# Side-chain swaps in a nanobody against a lipoprotein cytochrome c

The target was a lipoprotein cytochrome c from Desulfuromonadia, with one heme-binding site.

Target sequence: MRGLAPVAACMALALAAGCSGGSGAGGGELFATHCAGCHPQGGNTVHPEKTLARARREANGIRTVRDVAAYIRNPGPGMPAFGEAMIPPADALKIGEYVVASFP

Starting nanobody, numbered sequentially like the target: QVQLQESGGGLVQAGGSLRLSCAASGSILILLYAGWYRQAPGKEREQVAGISGDGRIYYADSVKGRFTISRDNDTVYLQMNSLKPEDTAVYYCAAIVMDSGLGGRIPPYWGQGTQVTVSS

Predicted structure:
């Protein structure tokens, strides 16, 4: 047992490729997993005034994809900070792309 | 599912103290944030205090120096000292949780609220 097949399970499928870098998920999927619980449809269920609407986020200096990616690392009160272990840098940029495109 | 239960509310004279508790239970992988919110009649709900999983703490200016948030495992406390009639409100506990029952999604949860009334 069974060190033969399963040990290599991760290695037997050349799965090392699957263990490197970001998640491979698209921005929408990442948003659904990490963000949509509090930000359904770009709103905010915890702080109703702090929505992802363009006017609201730009008033807080969150204009670009990179601004979104940076904000999730050091957010204002009432939003958890998402470290790189939870949301790798590449995934944070995908979330930023999704937010900017989806909530004009 | 995650459930939050508040306790410790009640009637107190101005200058008095109360300690609110919020016990979180259920499918909690990580408690990422917990906070206390309050809503007085005719007013919008406001954040009173918050504590994040990384230890970051927030207080509203109106309660700084009088209120202290703390956490012991999945129970969150609000010690309220030097209470004023203006602190009268329903107090709600909120938590943002990585929920194992939802595939690791990160929803907010709310308690049902506990009334705090400060008489002059």
């Amino acid at each position: 047992m069974r060190g033969l097949a399963p040990v290599a399970a991760c290695m037997a499928l050349a799965l090392a490729a699957g263990c490197s870098g970001g998640s491979g998920a698209g921005g929408g999927e990442l948003f659904a997993t990490h963000c949509a619980g509090c930000h359904p449809q770009g709103g905010n269920t915890v702080h109703p005034e702090k929505t992802l609407a363009r006017a609201r986020r730009e008033a807080n200096g969150i204009r670009t994809v990179r601004d979104v990616a940076a904000y999730i690392r050091n957010p204002g009160p009432g939003m958890p900070a998402f470290g790189e272990a939870m949301i790798p840098p590449a995934d944070a940029l995908k979330i930023g792309e999704y937010v900017v495109a989806s909530f004009p | 599912q995650v459930q939050l239960q508040e306790s410790g509310g009640g009637l107190v004279q101005a200058g008095g103290s109360l300690r609110l508790s919020c016990a979180a239970s259920g499918s909690i992988l990580i408690l990422l944030y917990a906070g206390w919110y309050r809503q007085a009649p005719g007013k919008e709900r406001e954040q009173v205090a918050g504590i994040s999983g990384d230890g970051r703490i927030y207080y509203a200016d109106s309660v700084k120096g009088r209120f202290t948030i703390s956490r012991d495992n999945d129970t969150v406390y609000l010690q309220m000292n030097s209470l004023k009639p203006e602190d009268t409100a329903v107090y709600y506990c909120a938590a943002i949780v990585m929920d194992s029952g939802l595939g690791g999604r990160i929803p907010p949860y709310w308690g049902q609220g506990t009334q705090v009334t400060v008489s002059s």

No affinity was measured, and all structures and outcomes described here are computed predictions.

## The surface around target Pro80

The first variant, Ile96→Trp in the binder's CDR3, was far inferior by the score to the starting design, which served as the reference. Ile96 had packed against target Cys38 and Pro80, whereas the tryptophan variant could not be placed on the target with confidence. The indole ring was probably too bulky for the space between those residues.

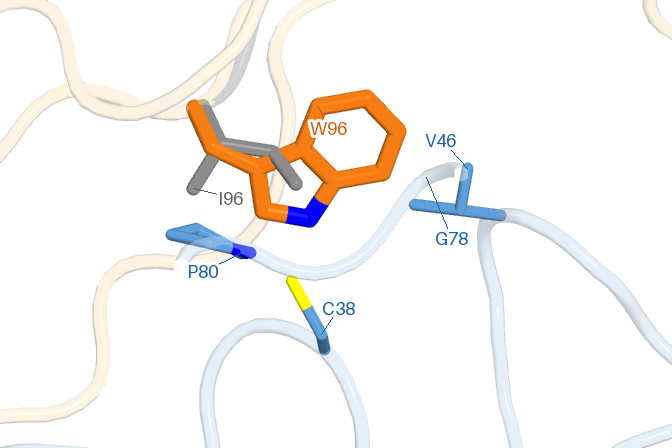
Ile96→Trp overlaid on the earlier design's pose near target Cys38, Val46, Gly78 and Pro80, with the old side chain gray, the new one orange and target residues blue. The close-ups each come from a single predicted structure, whose polar contacts are dashed; the description keeps to bonds found in a majority of the models.

The smaller swap Ile96→Val also brought a large predicted loss, again without a reliable pose. Valine keeps isoleucine's branching but is one carbon shorter, so it may have failed to span target Cys38 and Pro80. The reference kept Ile96.

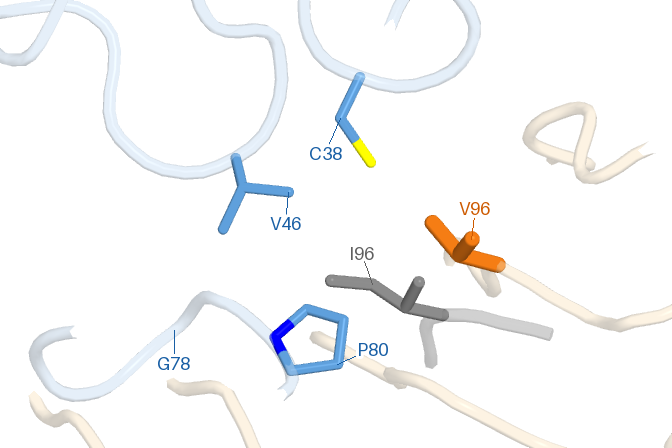
Ile96→Val beside target Cys38, Val46, Gly78 and Pro80.

In CDR2, Ser52→Gln produced a large predicted gain and became the reference. The serine had made no lasting contact. Glutamine hydrogen-bonded to the backbone of target Met79 and Ala81 and rested against Pro80, which binder Tyr33 now touched as well. Its length and its amide, both a donor and an acceptor, seemed well suited to this exposed stretch of main chain.

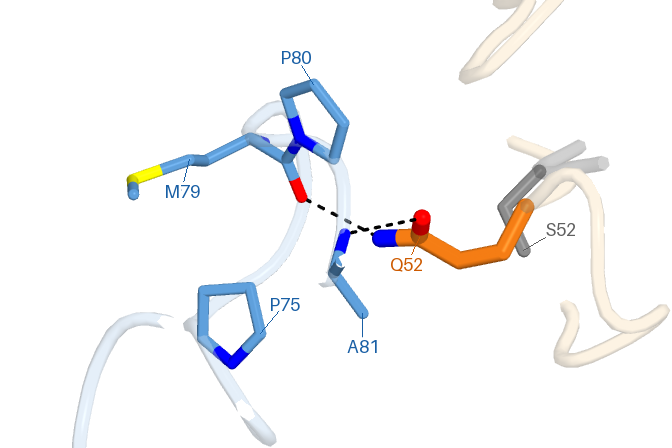
Ser52→Gln with target Pro75, Met79, Pro80 and Ala81.

Gln52→Glu was far inferior by the score and was discarded. The glutamine's bonds to target Met79 and Ala81 gave way to a complex with no dependable pose. Glutamate has nearly the same shape, but it is charged and cannot donate a hydrogen bond, which would make it a poor partner for backbone carbonyls.

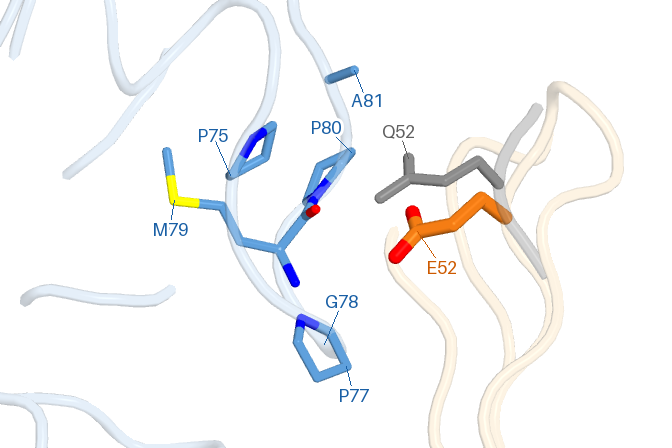
Gln52→Glu with target Pro75 and the stretch from Pro77 to Ala81.

## CDR3 and the neighbouring binder loops

A large predicted loss followed Ile106→Phe in CDR3. Isoleucine had packed on target His34 and Phe82 while its backbone bonded to that of target Thr33. Phenylalanine kept the packing and reached target Met86, and binder Gly104 gained a backbone hydrogen bond to His34, but the Thr33 bond disappeared. Binder Gln52 also lost its contacts with target Pro80 and Ala81, and binder Ile96 left target Cys38. The ring apparently won local contacts by shifting the rest of the interface.

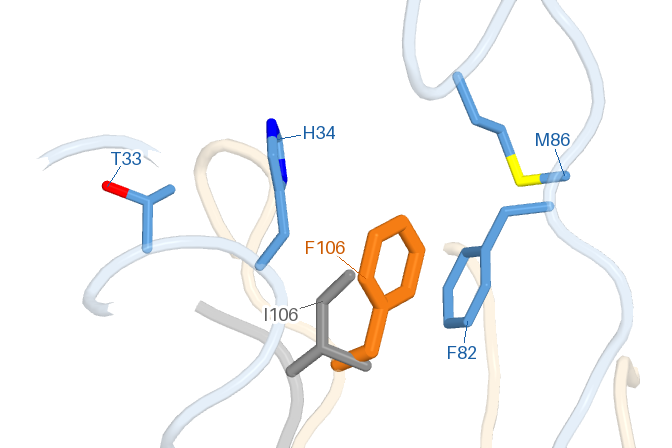
Ile106→Phe among target Thr33, His34, Phe82 and Met86.

The paired CDR3 swaps Ser100→Ala and Pro107→Phe were superior by the score, and both passed into the reference. Position 100 had no persistent contact in either form. At 107, proline had only grazed target Gly37, whereas phenylalanine packed on it. Glycine leaves a helix surface open to a flat ring, which offered a plausible explanation, although neither swap was tested alone.

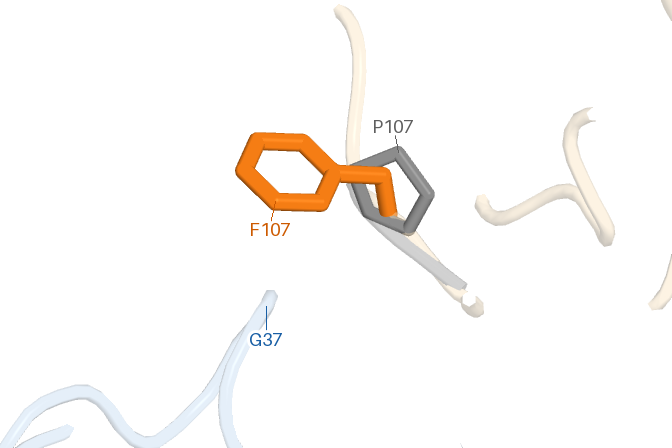
Pro107→Phe next to target Gly37.

Ile96→Leu gave a predicted loss and was not retained. Leucine packed on target Cys38 and Pro80 just as isoleucine had, so the contacts did not explain the difference. Taken with the tryptophan and valine variants, the result suggested that this site was sensitive to branching as well as volume.

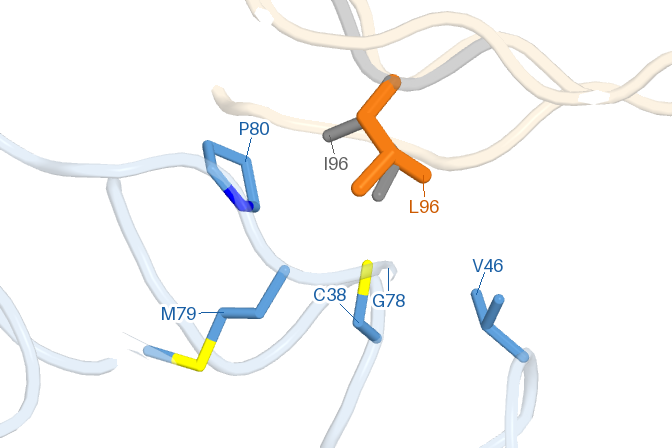
Ile96→Leu with target Cys38, Val46, Gly78, Met79 and Pro80.

The CDR1 variant Leu32→Tyr proved far inferior by the score. Both side chains lay against target Pro80 and Met86, leaving no change of partners to account for the drop. A rigid ring with a polar hydroxyl may simply have fitted this nonpolar patch less well than leucine.

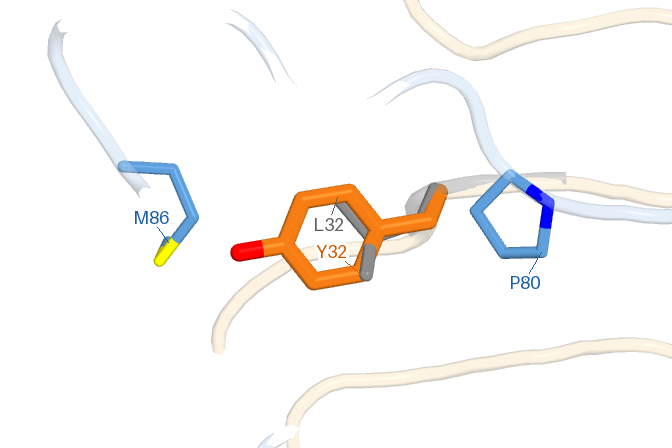
Leu32→Tyr against target Pro80 and Met86.

Ile57→Thr, in CDR2, yielded a predicted gain and was adopted as the reference. Neither residue held a contact with the target, but the surroundings changed. Binder Tyr33 gained a hydrogen bond to the backbone of target Gly78 and packing on Met79, while binder Gln47 left target Pro77 and hydrogen-bonded to target His47. The effect was presumably indirect, through a small adjustment in how the binder sat.

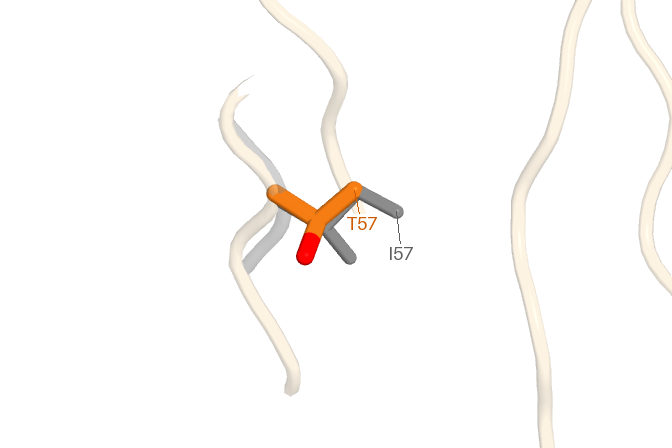
Ile57→Thr, with no target residue near enough to be drawn.

## CDR3 along the target from Thr33 to Val46

With Pro108→Leu, the variant was far inferior by the score. Proline had sat against target Gly37, Cys38 and Val46; leucine kept only Val46 and added target Thr45. Packing was also lost between binder Tyr37 and target His47, binder Phe107 and target Gly37, and binder Trp110 and target Val46. Proline's compact ring and restricted backbone probably allowed a close approach that leucine disturbed.

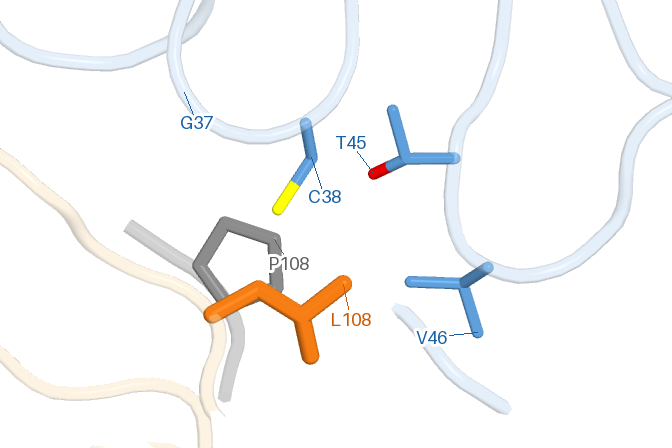
Pro108→Leu with target Gly37, Cys38, Thr45 and Val46.

Gly104→Asp resulted in a predicted loss, and the reference kept its glycine. Both residues merely brushed target Thr33, so the contacts offered no explanation. Glycine may have allowed a bend in CDR3 that was less accessible to a residue with a side chain.

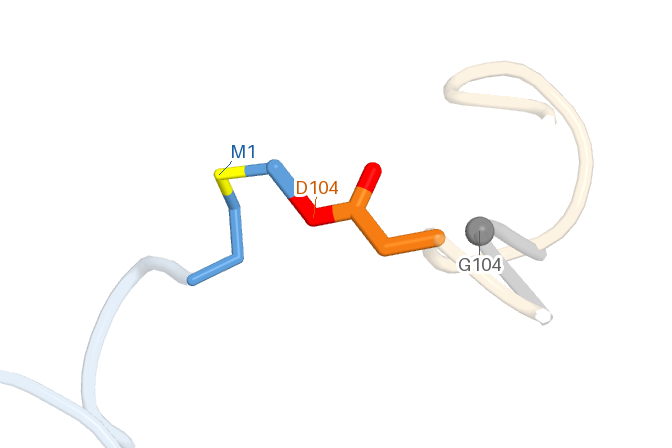
Gly104→Asp, shown with target Met1.

Combining Ile106→Gln with Pro108→Val led to a large predicted loss. Glutamine still packed on target His34 and Phe82 but lacked the backbone bond to target Thr33, and valine held target Cys38 and Val46 without Gly37. Binder Phe107 also came off Gly37, and binder Gln52 stopped packing on target Ala81. CDR3 seemed to have loosened from the helix, though the cost could not be divided between the swaps.

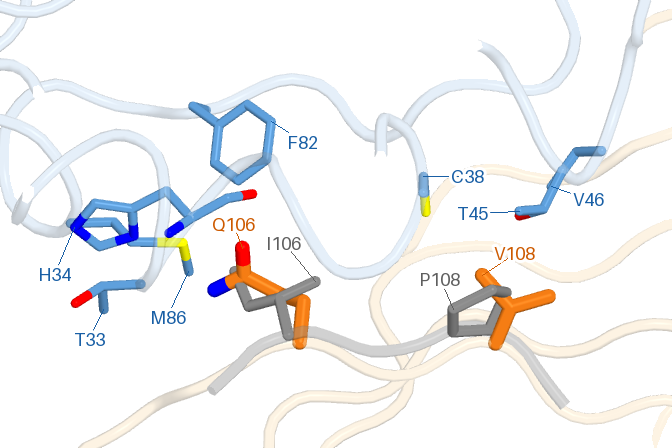
Ile106→Gln and Pro108→Val with target Thr33, His34, Cys38, Thr45, Val46, Phe82 and Met86.

The variant carrying Gly104→Tyr and Phe107→Asn was inferior by the score. Tyrosine, like glycine, hardly met target Thr33, and asparagine only skimmed target Gly37 where phenylalanine had packed. Binder Tyr33 lost target Met79, and binder Gln47 lost its bond to target His47. The outcome was consistent with a useful ring at 107, but replacing Gly104 could equally have been responsible.

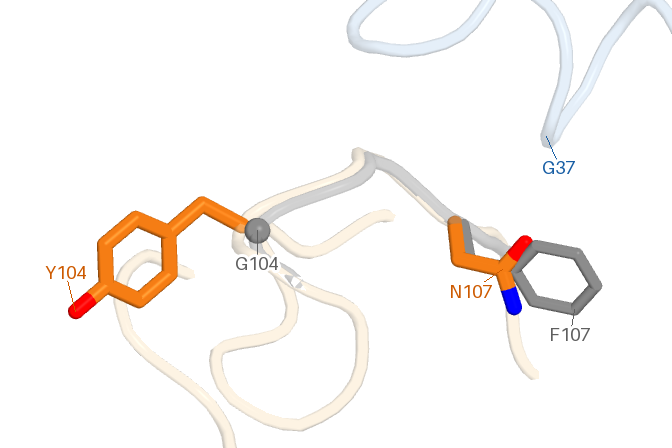
Phe107→Asn and Gly104→Tyr, with target Gly37.

Pro108→Ile incurred a large predicted loss. Isoleucine retained target Cys38 and Val46 but not Gly37. In the framework, binder Tyr37 gained packing on target Val46 and binder Arg45 bonded to the backbone of target Thr45, yet Tyr37 lost both its bond and its packing with target His47, and binder Gln47 no longer packed there. As with leucine, an open-chain replacement appeared to displace the neighbouring framework.

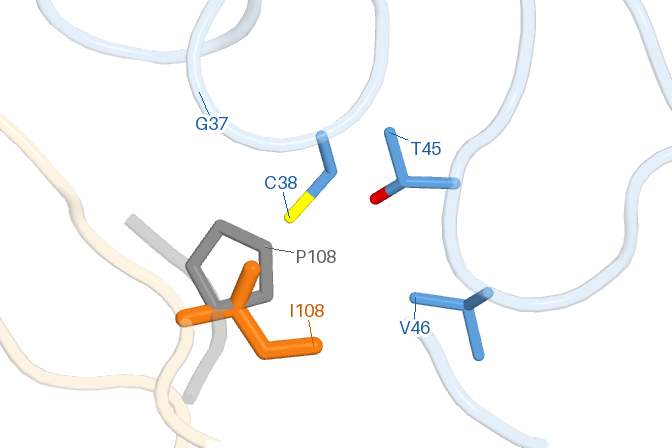
Pro108→Ile with target Gly37, Cys38, Thr45 and Val46.

## The target loop from Asn74 to Ala81

In CDR1, Tyr33→Asn was inferior by the score and was set aside. Tyrosine had covered target Gly78, Met79 and Pro80 and hydrogen-bonded to the Gly78 backbone. Asparagine bonded to the Met79 backbone instead and packed only on Gly78 and Pro80. New packing of binder Tyr37 on target Val46 and binder Gln47 on target Pro77 evidently did not compensate, suggesting that the broad phenol ring mattered.

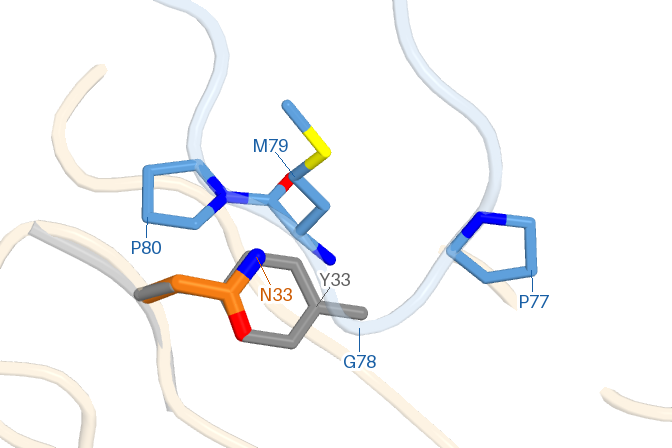
Tyr33→Asn beside target Pro77, Gly78, Met79 and Pro80.

Arg56→Ala in CDR2, together with Pro108→Leu, gave a large predicted loss. Alanine could not make arginine's hydrogen bond to target Asn74, and leucine touched target Cys38, Thr45 and Val46 but missed Gly37. Binder Tyr37 picked up target Val46, while binder Tyr33 lost its Gly78 bond and Met79 packing on the target, and binder Gln52 its packing on target Ala81. Because Pro108→Leu had fared very poorly alone, the worth of Arg56 remained unresolved.

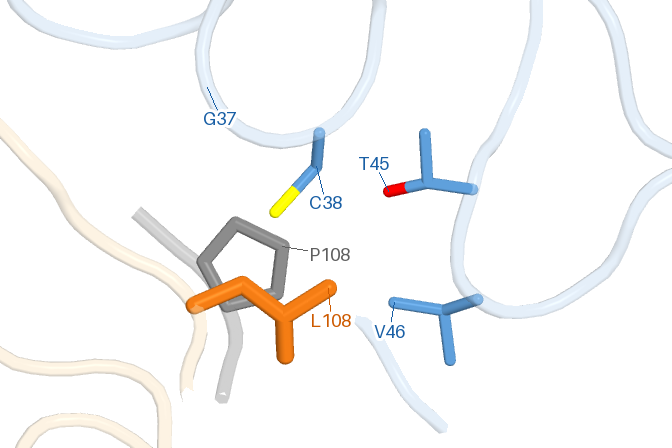
Pro108→Leu, from the paired variant, near target Gly37, Cys38, Thr45 and Val46.

The pairing of Tyr33→His and Pro108→Val was far inferior by the score. Histidine packed on target Gly78 and Pro80 but lacked tyrosine's Gly78 bond and Met79 packing, and valine again missed target Gly37. Binder Tyr37 moved from target His47 to Val46, binder Phe107 left target Gly37, and binder Gln47 gained target Pro77 and a bond to the Gly78 backbone. Either swap could have driven this rearrangement.

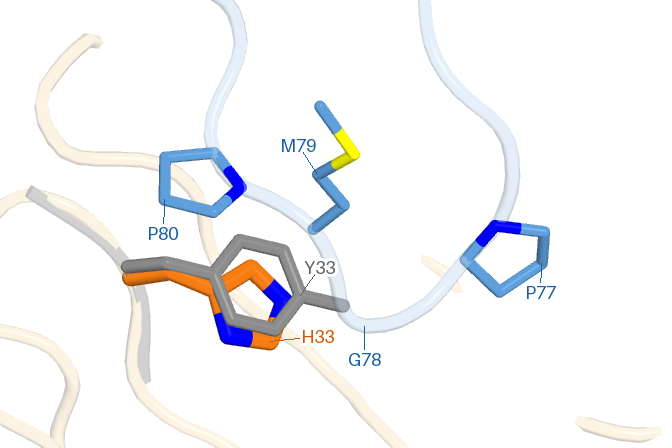
Tyr33→His, from the paired variant, beside target Pro77, Gly78, Met79 and Pro80.

Gln52→Glu, made this time in the current reference, again caused a large predicted loss. Glutamine had bonded to the backbone of target Met79 and Ala81 and packed on Pro80 and Ala81, whereas glutamate made only glancing contact with target Gly78, Met79 and Pro80. Binder Tyr33 also lost its bond to Gly78 and its packing on Met79 and Pro80. The neutral amide thus appeared to secure both binder residues against this loop.

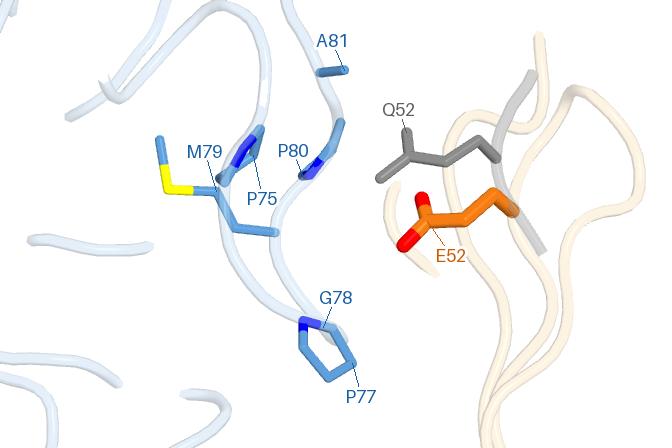
Gln52→Glu with target Pro75, Pro77, Gly78, Met79, Pro80 and Ala81.

## The assembled interface

The best design was the reference established by Ile57→Thr, which also carried Ser52→Gln, Ser100→Ala and Pro107→Phe. It was far superior to the starting design by the score, and its interface was predicted with confidence.

Its sequence was: QVQLQESGGGLVQAGGSLRLSCAASGSILILLYAGWYRQAPGKEREQVAGIQGDGRTYYADSVKGRFTISRDNDTVYLQMNSLKPEDTAVYYCAAIVMDAGLGGRIFPYWGQGTQVTVSS

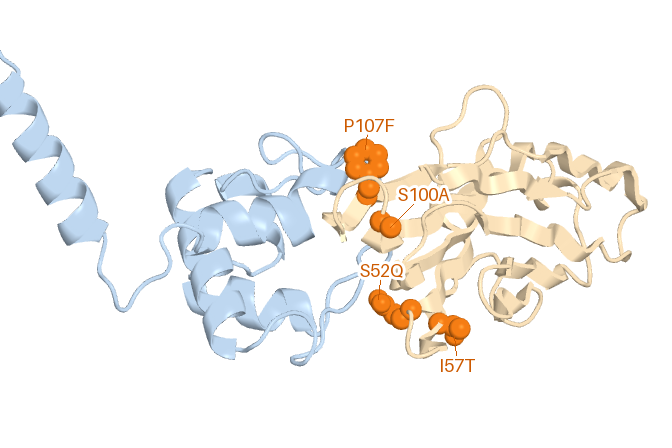
The whole final complex, with the target pale blue, the binder pale orange and side chains that differ from the start as orange spheres.

## What the target wants from a binder

Around target Pro80, the predictions favored a neutral amide at binder position 52 for the Met79 and Ala81 backbone, and tyrosine at 33 to cover Gly78 through Pro80. They also favored closely fitted aliphatic residues, namely binder Leu32 on target Pro80 and Met86, and binder Ile96 between target Cys38 and Pro80. Threonine was preferred to isoleucine at binder position 57, apparently indirectly.

Along the target helix, they favored binder Ile106 against target His34 and Phe82, with its backbone bonded to target Thr33, and binder Pro108 against target Gly37, Cys38 and Val46. A ring at 107 over Gly37 was supported only by paired swaps. Binder Tyr37, Arg45, Gln47 and Trp110 held target Val46 and His47, while binder Arg56, Tyr58 and Met98 met target Asn74, Pro77 and Met86, respectively; none of these was varied alone.

The predictions argued against glutamate at binder position 52, aromatic replacements at 32, 96 and 106, and the smaller residues tried at 33. They also disfavored giving up Gly104 or Pro108, and even conservative swaps of Ile96. Overall, they favored reaching exposed target backbone with an uncharged polar side chain while preserving the snug nonpolar packing around it.